The target is the DUF2511 domain-containing protein of Photobacterium leiognathi.

Target sequence: MKKISYVCMVLFAFSPNSFASERQVSFDEFGNEWPLTVNSGTIECRQGNSVVFITDGKEYAINGTAEDLGYKDIRPIWKDDTSTGIVEYAQVVANDEGISLEEAVSQLGGLPKVNINPLIQIGLALCE

Starting binder: SLSKLSLEEIEKKSKEEFVKLLKEKLEILEKNFKDFKENSPYYLDAKEAIKIFEKAISSAKERIRRA

The predicted pose of the binder on its target:
């Protein structure tokens, strides 16, 4: 009866981390869905369910609670999304009006940002 | 001339197809918008993105009207 299966799990890769409130994230993990201009960093859940992205010693807010607590504005490192069709339309405007693509994008109000919600949800899951 | 009119019709249809694409993207953003808290950075970015798409749609419709 005690001759039980010897299913060996890779425990080292999933060592129990009973109080992990942080997780490493990177471009290598997310590929084209990576929303930031830096390649990696750490997501933490902090006081009051604030979600913070940490890179190079800087602490960026990625949810509203963290922003209210005064963490750094994420927008300087948040990628513009070039896959939404706005760039293609701005090129039509630029050609029609004889202006640069950059000027046409500016007339539209800029580009949408890449969806950051996957990082926010990772952080919120750490709050649990 | 007839050939000029034909080229303008082709350009107009292309712009109409682009307006349809932008409206589809806008609908996706508006759906996701309802799921966010008002004070999150993602909510504020979604509001900005909606404005960008609305301006692009309005601009494209005006160009179609002029054609």
């Amino acid at each position: 009866m005690k001759k039980i299966s010897y299913v060996c799990m890779v425990l080292f890769a999933f060592s129990p981390n009973s109080f992990a409130s942080e997780r490493q994230v990177s471009f290598d993990e997310f590929g084209n869905e990576w929303p930031l201009t830096v390649n990696s960093g750490t997501i933490e859940c902090r006081q009051g369910n604030s979600v913070v992205f940490i890179t190079d010693g800087k602490e960026y807010a990625i949810n509203g609670t963290a922003e209210d607590l005064g963490y750094k504005d994420i927008r300087p490192i948040w990628k513009d999304d070039t896959s939404t069709g706005i760039v293609e339309y701005a090129q039509v405007v630029a050609n029609d009006e004889g202006i640069s693509l950059e000027e046409a994008v500016s007339q539209l109000g800029g580009l949408p940002k890449v969806n950051i919600n996957p990082l926010i949800q990772i952080g919120l899951a750490l709050c649990e | 001339s007839l050939s000029k009119l034909s080229l303008e019709e082709i350009e107009k249809k292309s712009k109409e197809e682009f307006v349809k694409l932008l409206k589809e993207k806008l609908e996706i953003l508006e759906k996701n918008f309802k799921d966010f808290k008002e004070n999150s950075p993602y909510y504020l970015d979604a509001k900005e993105a909606i404005k960008i798409f609305e301006k692009a749609i309005s601009s494209a419709k005006e160009r179609i009207r002029r054609a």

All structures and mutation effects here are inferred from computational predictions, not measured.

## Candidate 1

Problem: Are K55R and A56L, in the binder's second helix, predicted to outperform the starting design, our first reference?

Solution: No, the pair underperforms. K55 hydrogen-bonded to target Q107's backbone and A56 rested against target Y89. The candidate cannot be placed reliably, perhaps because leucine crowds the site.

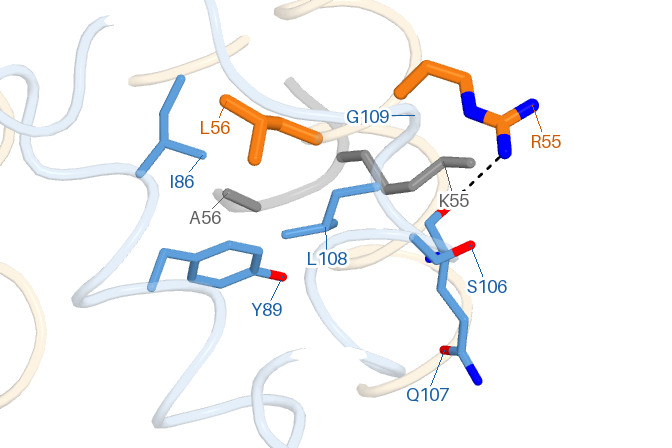
A56L and K55R near target Y89, Q107 and L108, with old side chains gray, new ones orange and target residues blue. The close-ups each come from a single predicted structure, whose polar contacts are dashed; the text follows the consensus of the predictions, so the two can differ.

## Candidate 2

Problem: Should I expect L22Y, Y42R and A56M to change binding?

Solution: Yes, predicted binding worsens. Loop residue Y42 had contacted target N115, I116 and N117, while first-helix L22 contributed little. No dependable pose emerges, again with position 56 enlarged.

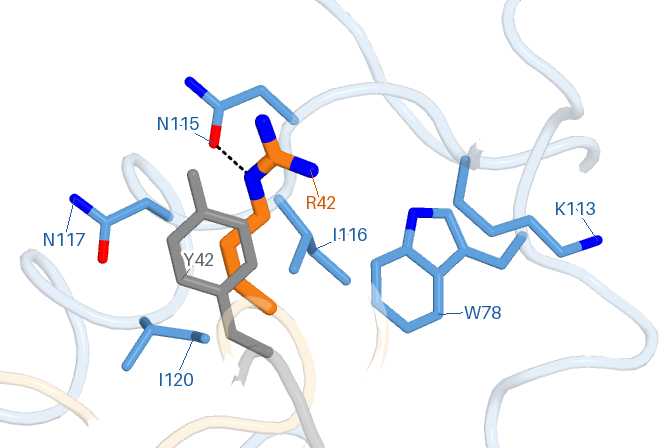
Y42R beside target N115, I116 and N117.

## Candidate 3

Problem: What's the likely effect of E48R and S59D in the second helix?

Solution: A large predicted gain, making this the reference. E48 only grazed target R75. Despite sharing R75's charge, R48 hydrogen-bonds to the target backbone at G109 and L111, plausibly helping. D59 preserves serine's hydrogen bond to target Y89.

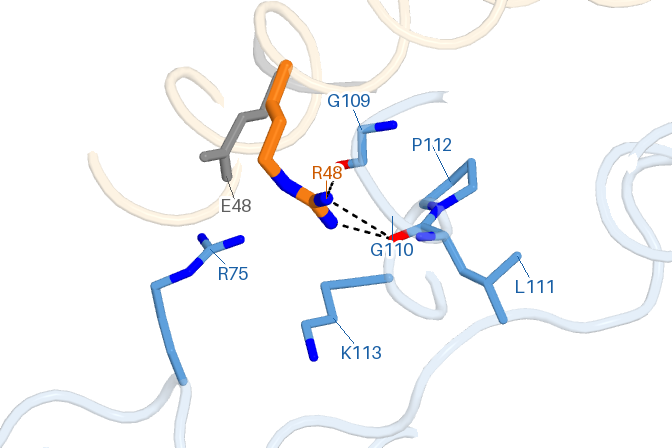
E48R near target R75, G109 and L111.

## Candidate 4

Problem: Which way does binding move with F18Y and R48S?

Solution: Sharply downward in the prediction, with no reliable placement. First-helix F18 lay against target E88, Y89 and V92. Tyrosine adds a hydroxyl there, and serine is probably too short for R48's backbone bonds.

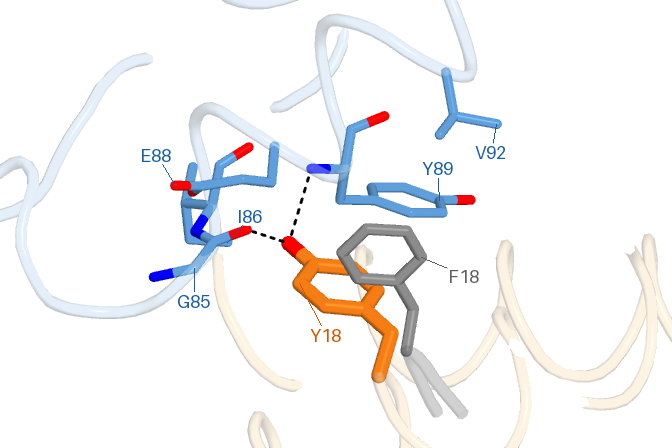
F18Y near target E88, Y89 and V92.

## Candidate 5

Problem: Would F18L, D45G and R48E disrupt binding?

Solution: Yes, severely, the prediction suggests, and the pose is uncertain. The mutations remove F18's ring, R48's hydrogen-bond donors and loop residue D45's salt bridge to target R75. Any could matter.

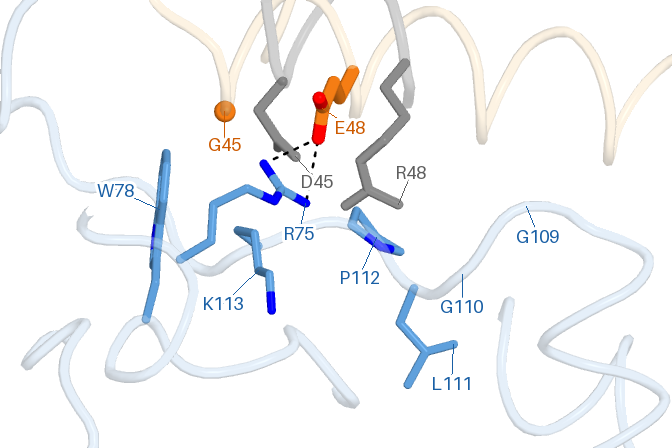
R48E and D45G near target R75, W78 and L111.

## Candidate 6

Problem: Is a candidate with Y42D and K55F predicted to beat the reference?

Solution: Yes, by far, and it becomes the reference. D42 trades tyrosine's contact with target N115 through N117 for a hydrogen bond to N117. F55, like lysine, touches target L108, and may suit that greasy neighbor better. Their separate contributions are unknown.

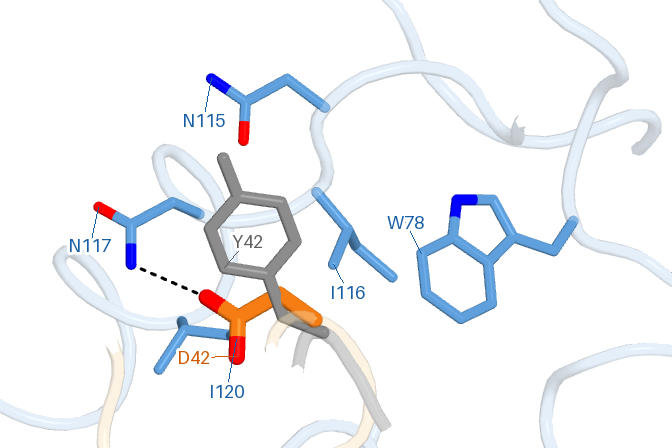
Y42D near target N115 and N117.

## Candidate 7

Problem: Should I expect L21I, S40Q and F55M to leave binding intact?

Solution: Predicted binding improves, so all three carry forward. First-helix I21 meets target V92, whereas leucine only brushed target G85. M55 stays against target L108, and loop residue Q40 has no lasting contact. The binder also shifts, bringing its K25 against target E88 and Y89 while its K15 loses a salt bridge to target D96.

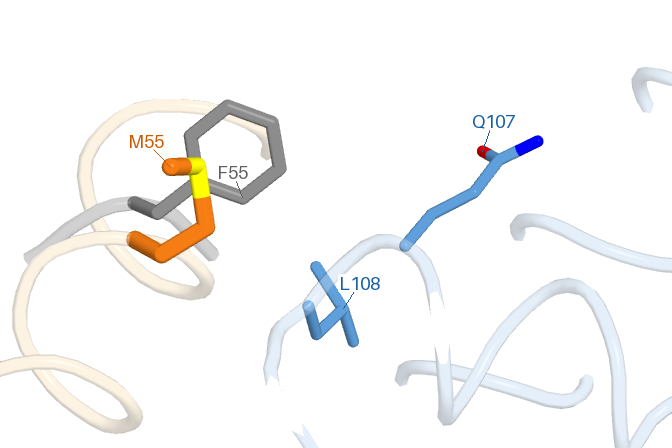
F55M beside target Q107 and L108.

## Candidate 8

Problem: What's the likely effect of I21H and D45S?

Solution: A predicted loss. H21 scarcely reaches target V92, and uncharged S45 retains target W78 but gives up the salt bridge to R75. Either change could be responsible.

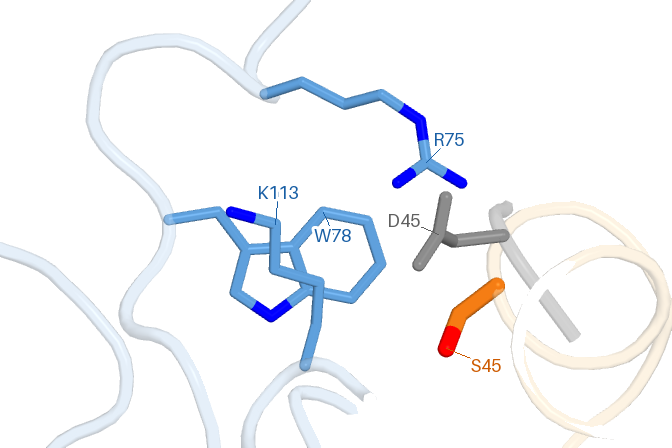
D45S near target R75 and W78.

## Candidate 9

Problem: In which direction do I21Y, D45Q and A60L move binding?

Solution: Downward, as modelled. Y21 loses most contact with target V92. Q45 exchanges the salt bridge for a hydrogen bond to target I62's backbone. In the second helix, L60 still touches target Y89 but lacks alanine's backbone hydrogen bond to it.

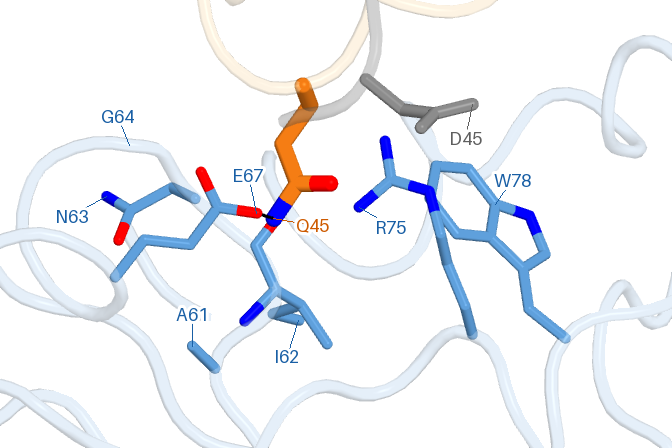
D45Q near target I62, R75 and W78.

## Candidate 10

Problem: Would the loop mutations L44I and D45F disrupt binding?

Solution: Yes, the predicted loss is large. F45 takes over L44's place against target N63, E67 and W78, leaving I44 without a steady partner. The salt bridge disappears and the binder shifts, suggesting that a ring is no substitute for aspartate.

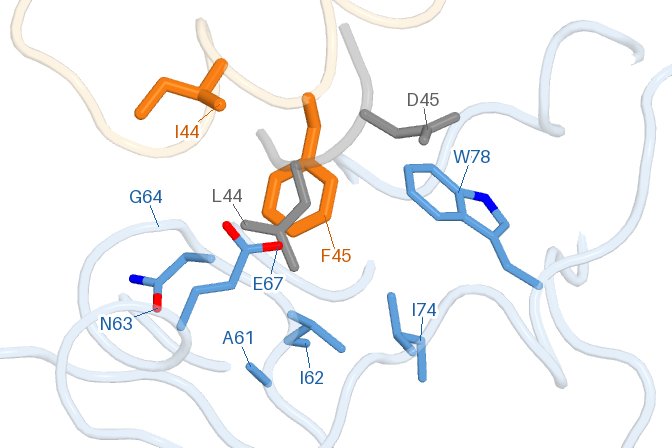
D45F and L44I near target N63, E67 and W78.

## Candidate 11

Problem: Are A56K and R63Q, in the second helix, predicted to outperform the reference?

Solution: No, they fall far short, without a trustworthy pose. A56 sat against target L108, and R63 formed salt bridges with target D96 and E97. Neutral glutamine cannot form those, and lysine may be too bulky.

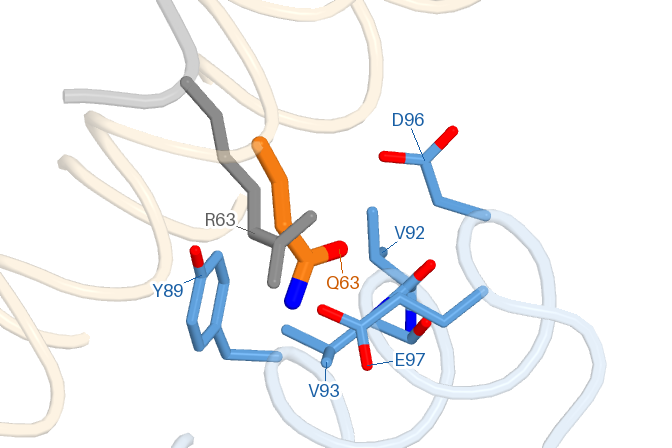
R63Q near target D96 and E97, with the variant overlaid on the earlier design's pose.

## Candidate 12

Problem: Should I expect I21F and D45E to change binding?

Solution: Yes, predicted binding becomes much worse. F21 leaves target V92, and binder K25 loses target E88 and Y89. Yet E45 keeps the salt bridge to target R75 and adds a backbone bond to K113, so preserving that charge is apparently not enough.

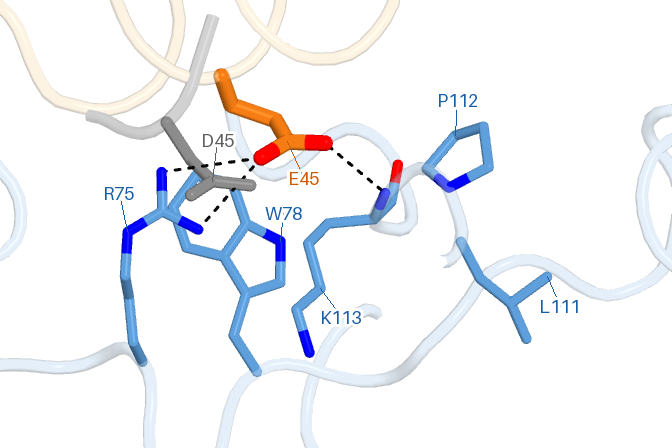
D45E near target R75, W78 and K113.

## Candidate 13

Problem: What's the likely effect of F18K and M55V?

Solution: No real change is predicted, and the reference stays. K18 replaces ring contacts to target V92 and D96 with a salt bridge to D96, perhaps an even trade. V55 still touches target L108.

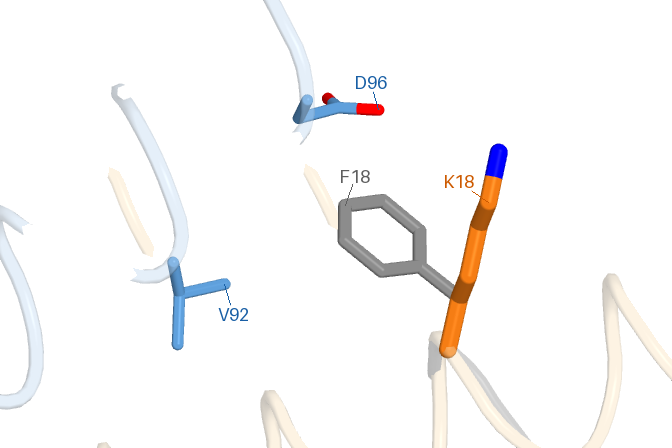
F18K near target V92 and D96.

## Candidate 14

Problem: Which way do the first-helix mutations I28V and L29I move binding?

Solution: Neither way in the prediction, so neither is kept. Position 28 remains peripheral, and I29 retains leucine's contacts with target G85, I86 and Y89, as befits a similar hydrophobic side chain.

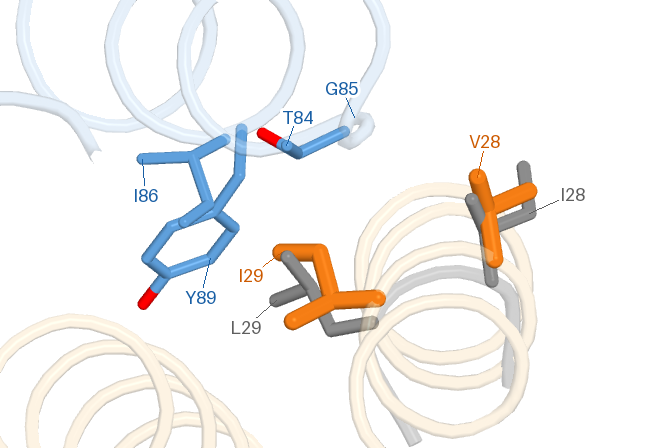
L29I and I28V near target G85, I86 and Y89.

## Candidate 15

Problem: Would P41Y, L44F and A60V disrupt binding?

Solution: No, predicted binding looks undisturbed, and the reference stands. Position 41 in the loop contributes little either way. F44 extends leucine's contacts to target I62 and G64, and V60 keeps the backbone bond to target Y89. Losses at binder positions 48, 49 and 52 may offset any benefit.

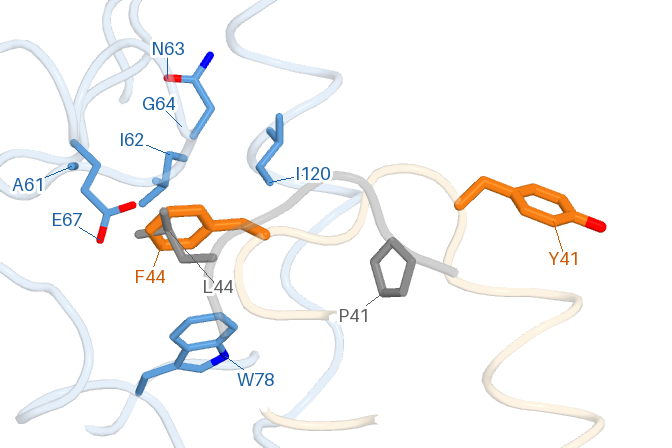
L44F and P41Y with target I62, G64, E67 and W78.

## Candidate 16

Problem: Are K25M and F53D predicted to improve on the reference?

Solution: No, they do far worse. M25 keeps target E88 and Y89 but loses V92. Second-helix F53 covered target T84 and I86, while D53 hardly reaches I86. A short, charged side chain probably suits this hydrophobic spot poorly.

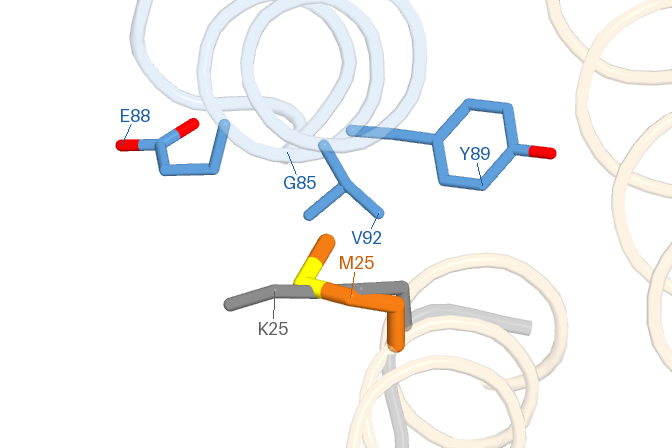
K25M near target E88, Y89 and V92.

## Candidate 17

Problem: Should I expect R48P and M55I to leave binding intact?

Solution: No, predicted binding declines. I55 maintains contact with target L108, but P48 loses arginine's bonds to target G109 and L111. Proline may also strain the helix.

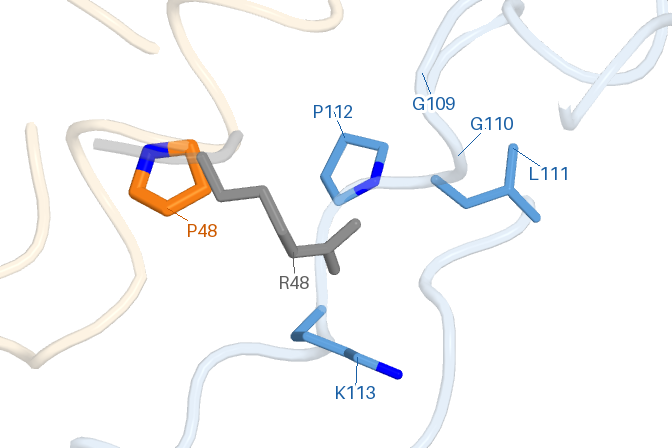
R48P near target G109 and L111.

## Candidate 18

Problem: What's the likely effect of L29I and F53A?

Solution: A predicted loss. I29 keeps its contacts, whereas A53 loses target T84 and most of I86. Since L29I was tolerated in candidate 14, the missing ring is the likelier cause.

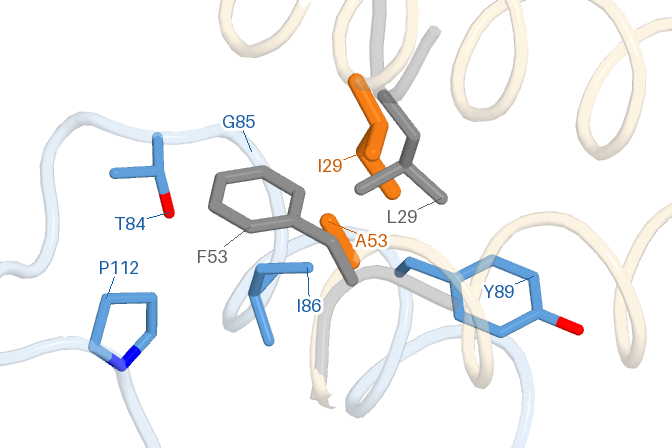
L29I and F53A near target T84, I86 and Y89.

## What the predictions favor

Candidate 7 is the overall best, predicted to bind far better than the start. It carries L21I, S40Q, Y42D, E48R, K55M and S59D.

Final binder: SLSKLSLEEIEKKSKEEFVKILKEKLEILEKNFKDFKENQPDYLDAKRAIKIFEMAISDAKERIRRA

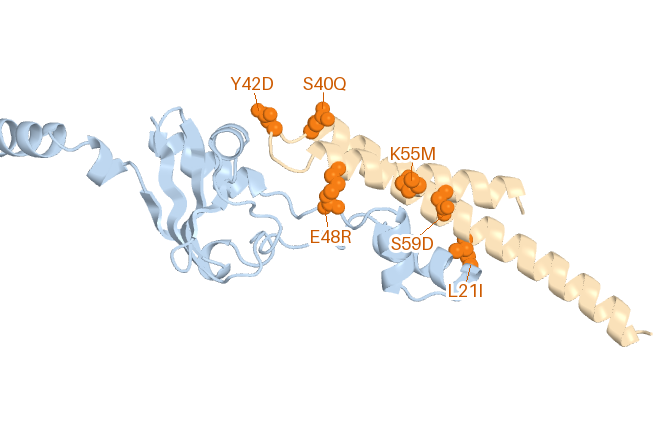
The final complex, target pale blue and binder pale orange, with side chains that differ from the start as orange spheres.

Because mutations always came in groups, each preference is an inference. The predictions favor hydrophobic cover for the target's I86, V92, L108 and P112, supplied by binder I21, L29, I52, F53 and M55. In the binder's loop, Y43 and L44 lie against target W78. Position 44 appears to accept phenylalanine, and position 55 valine.

Around these, the favored polar anchors are binder D45 at target R75, R48 at the backbone of target G109 and L111, D59 at target Y89, and R63 at target D96 and E97.

The predictions argue against enlarging binder A56, putting rings at 21, shrinking F53, or replacing D45 or R48. Every candidate that made such a change fell behind its reference.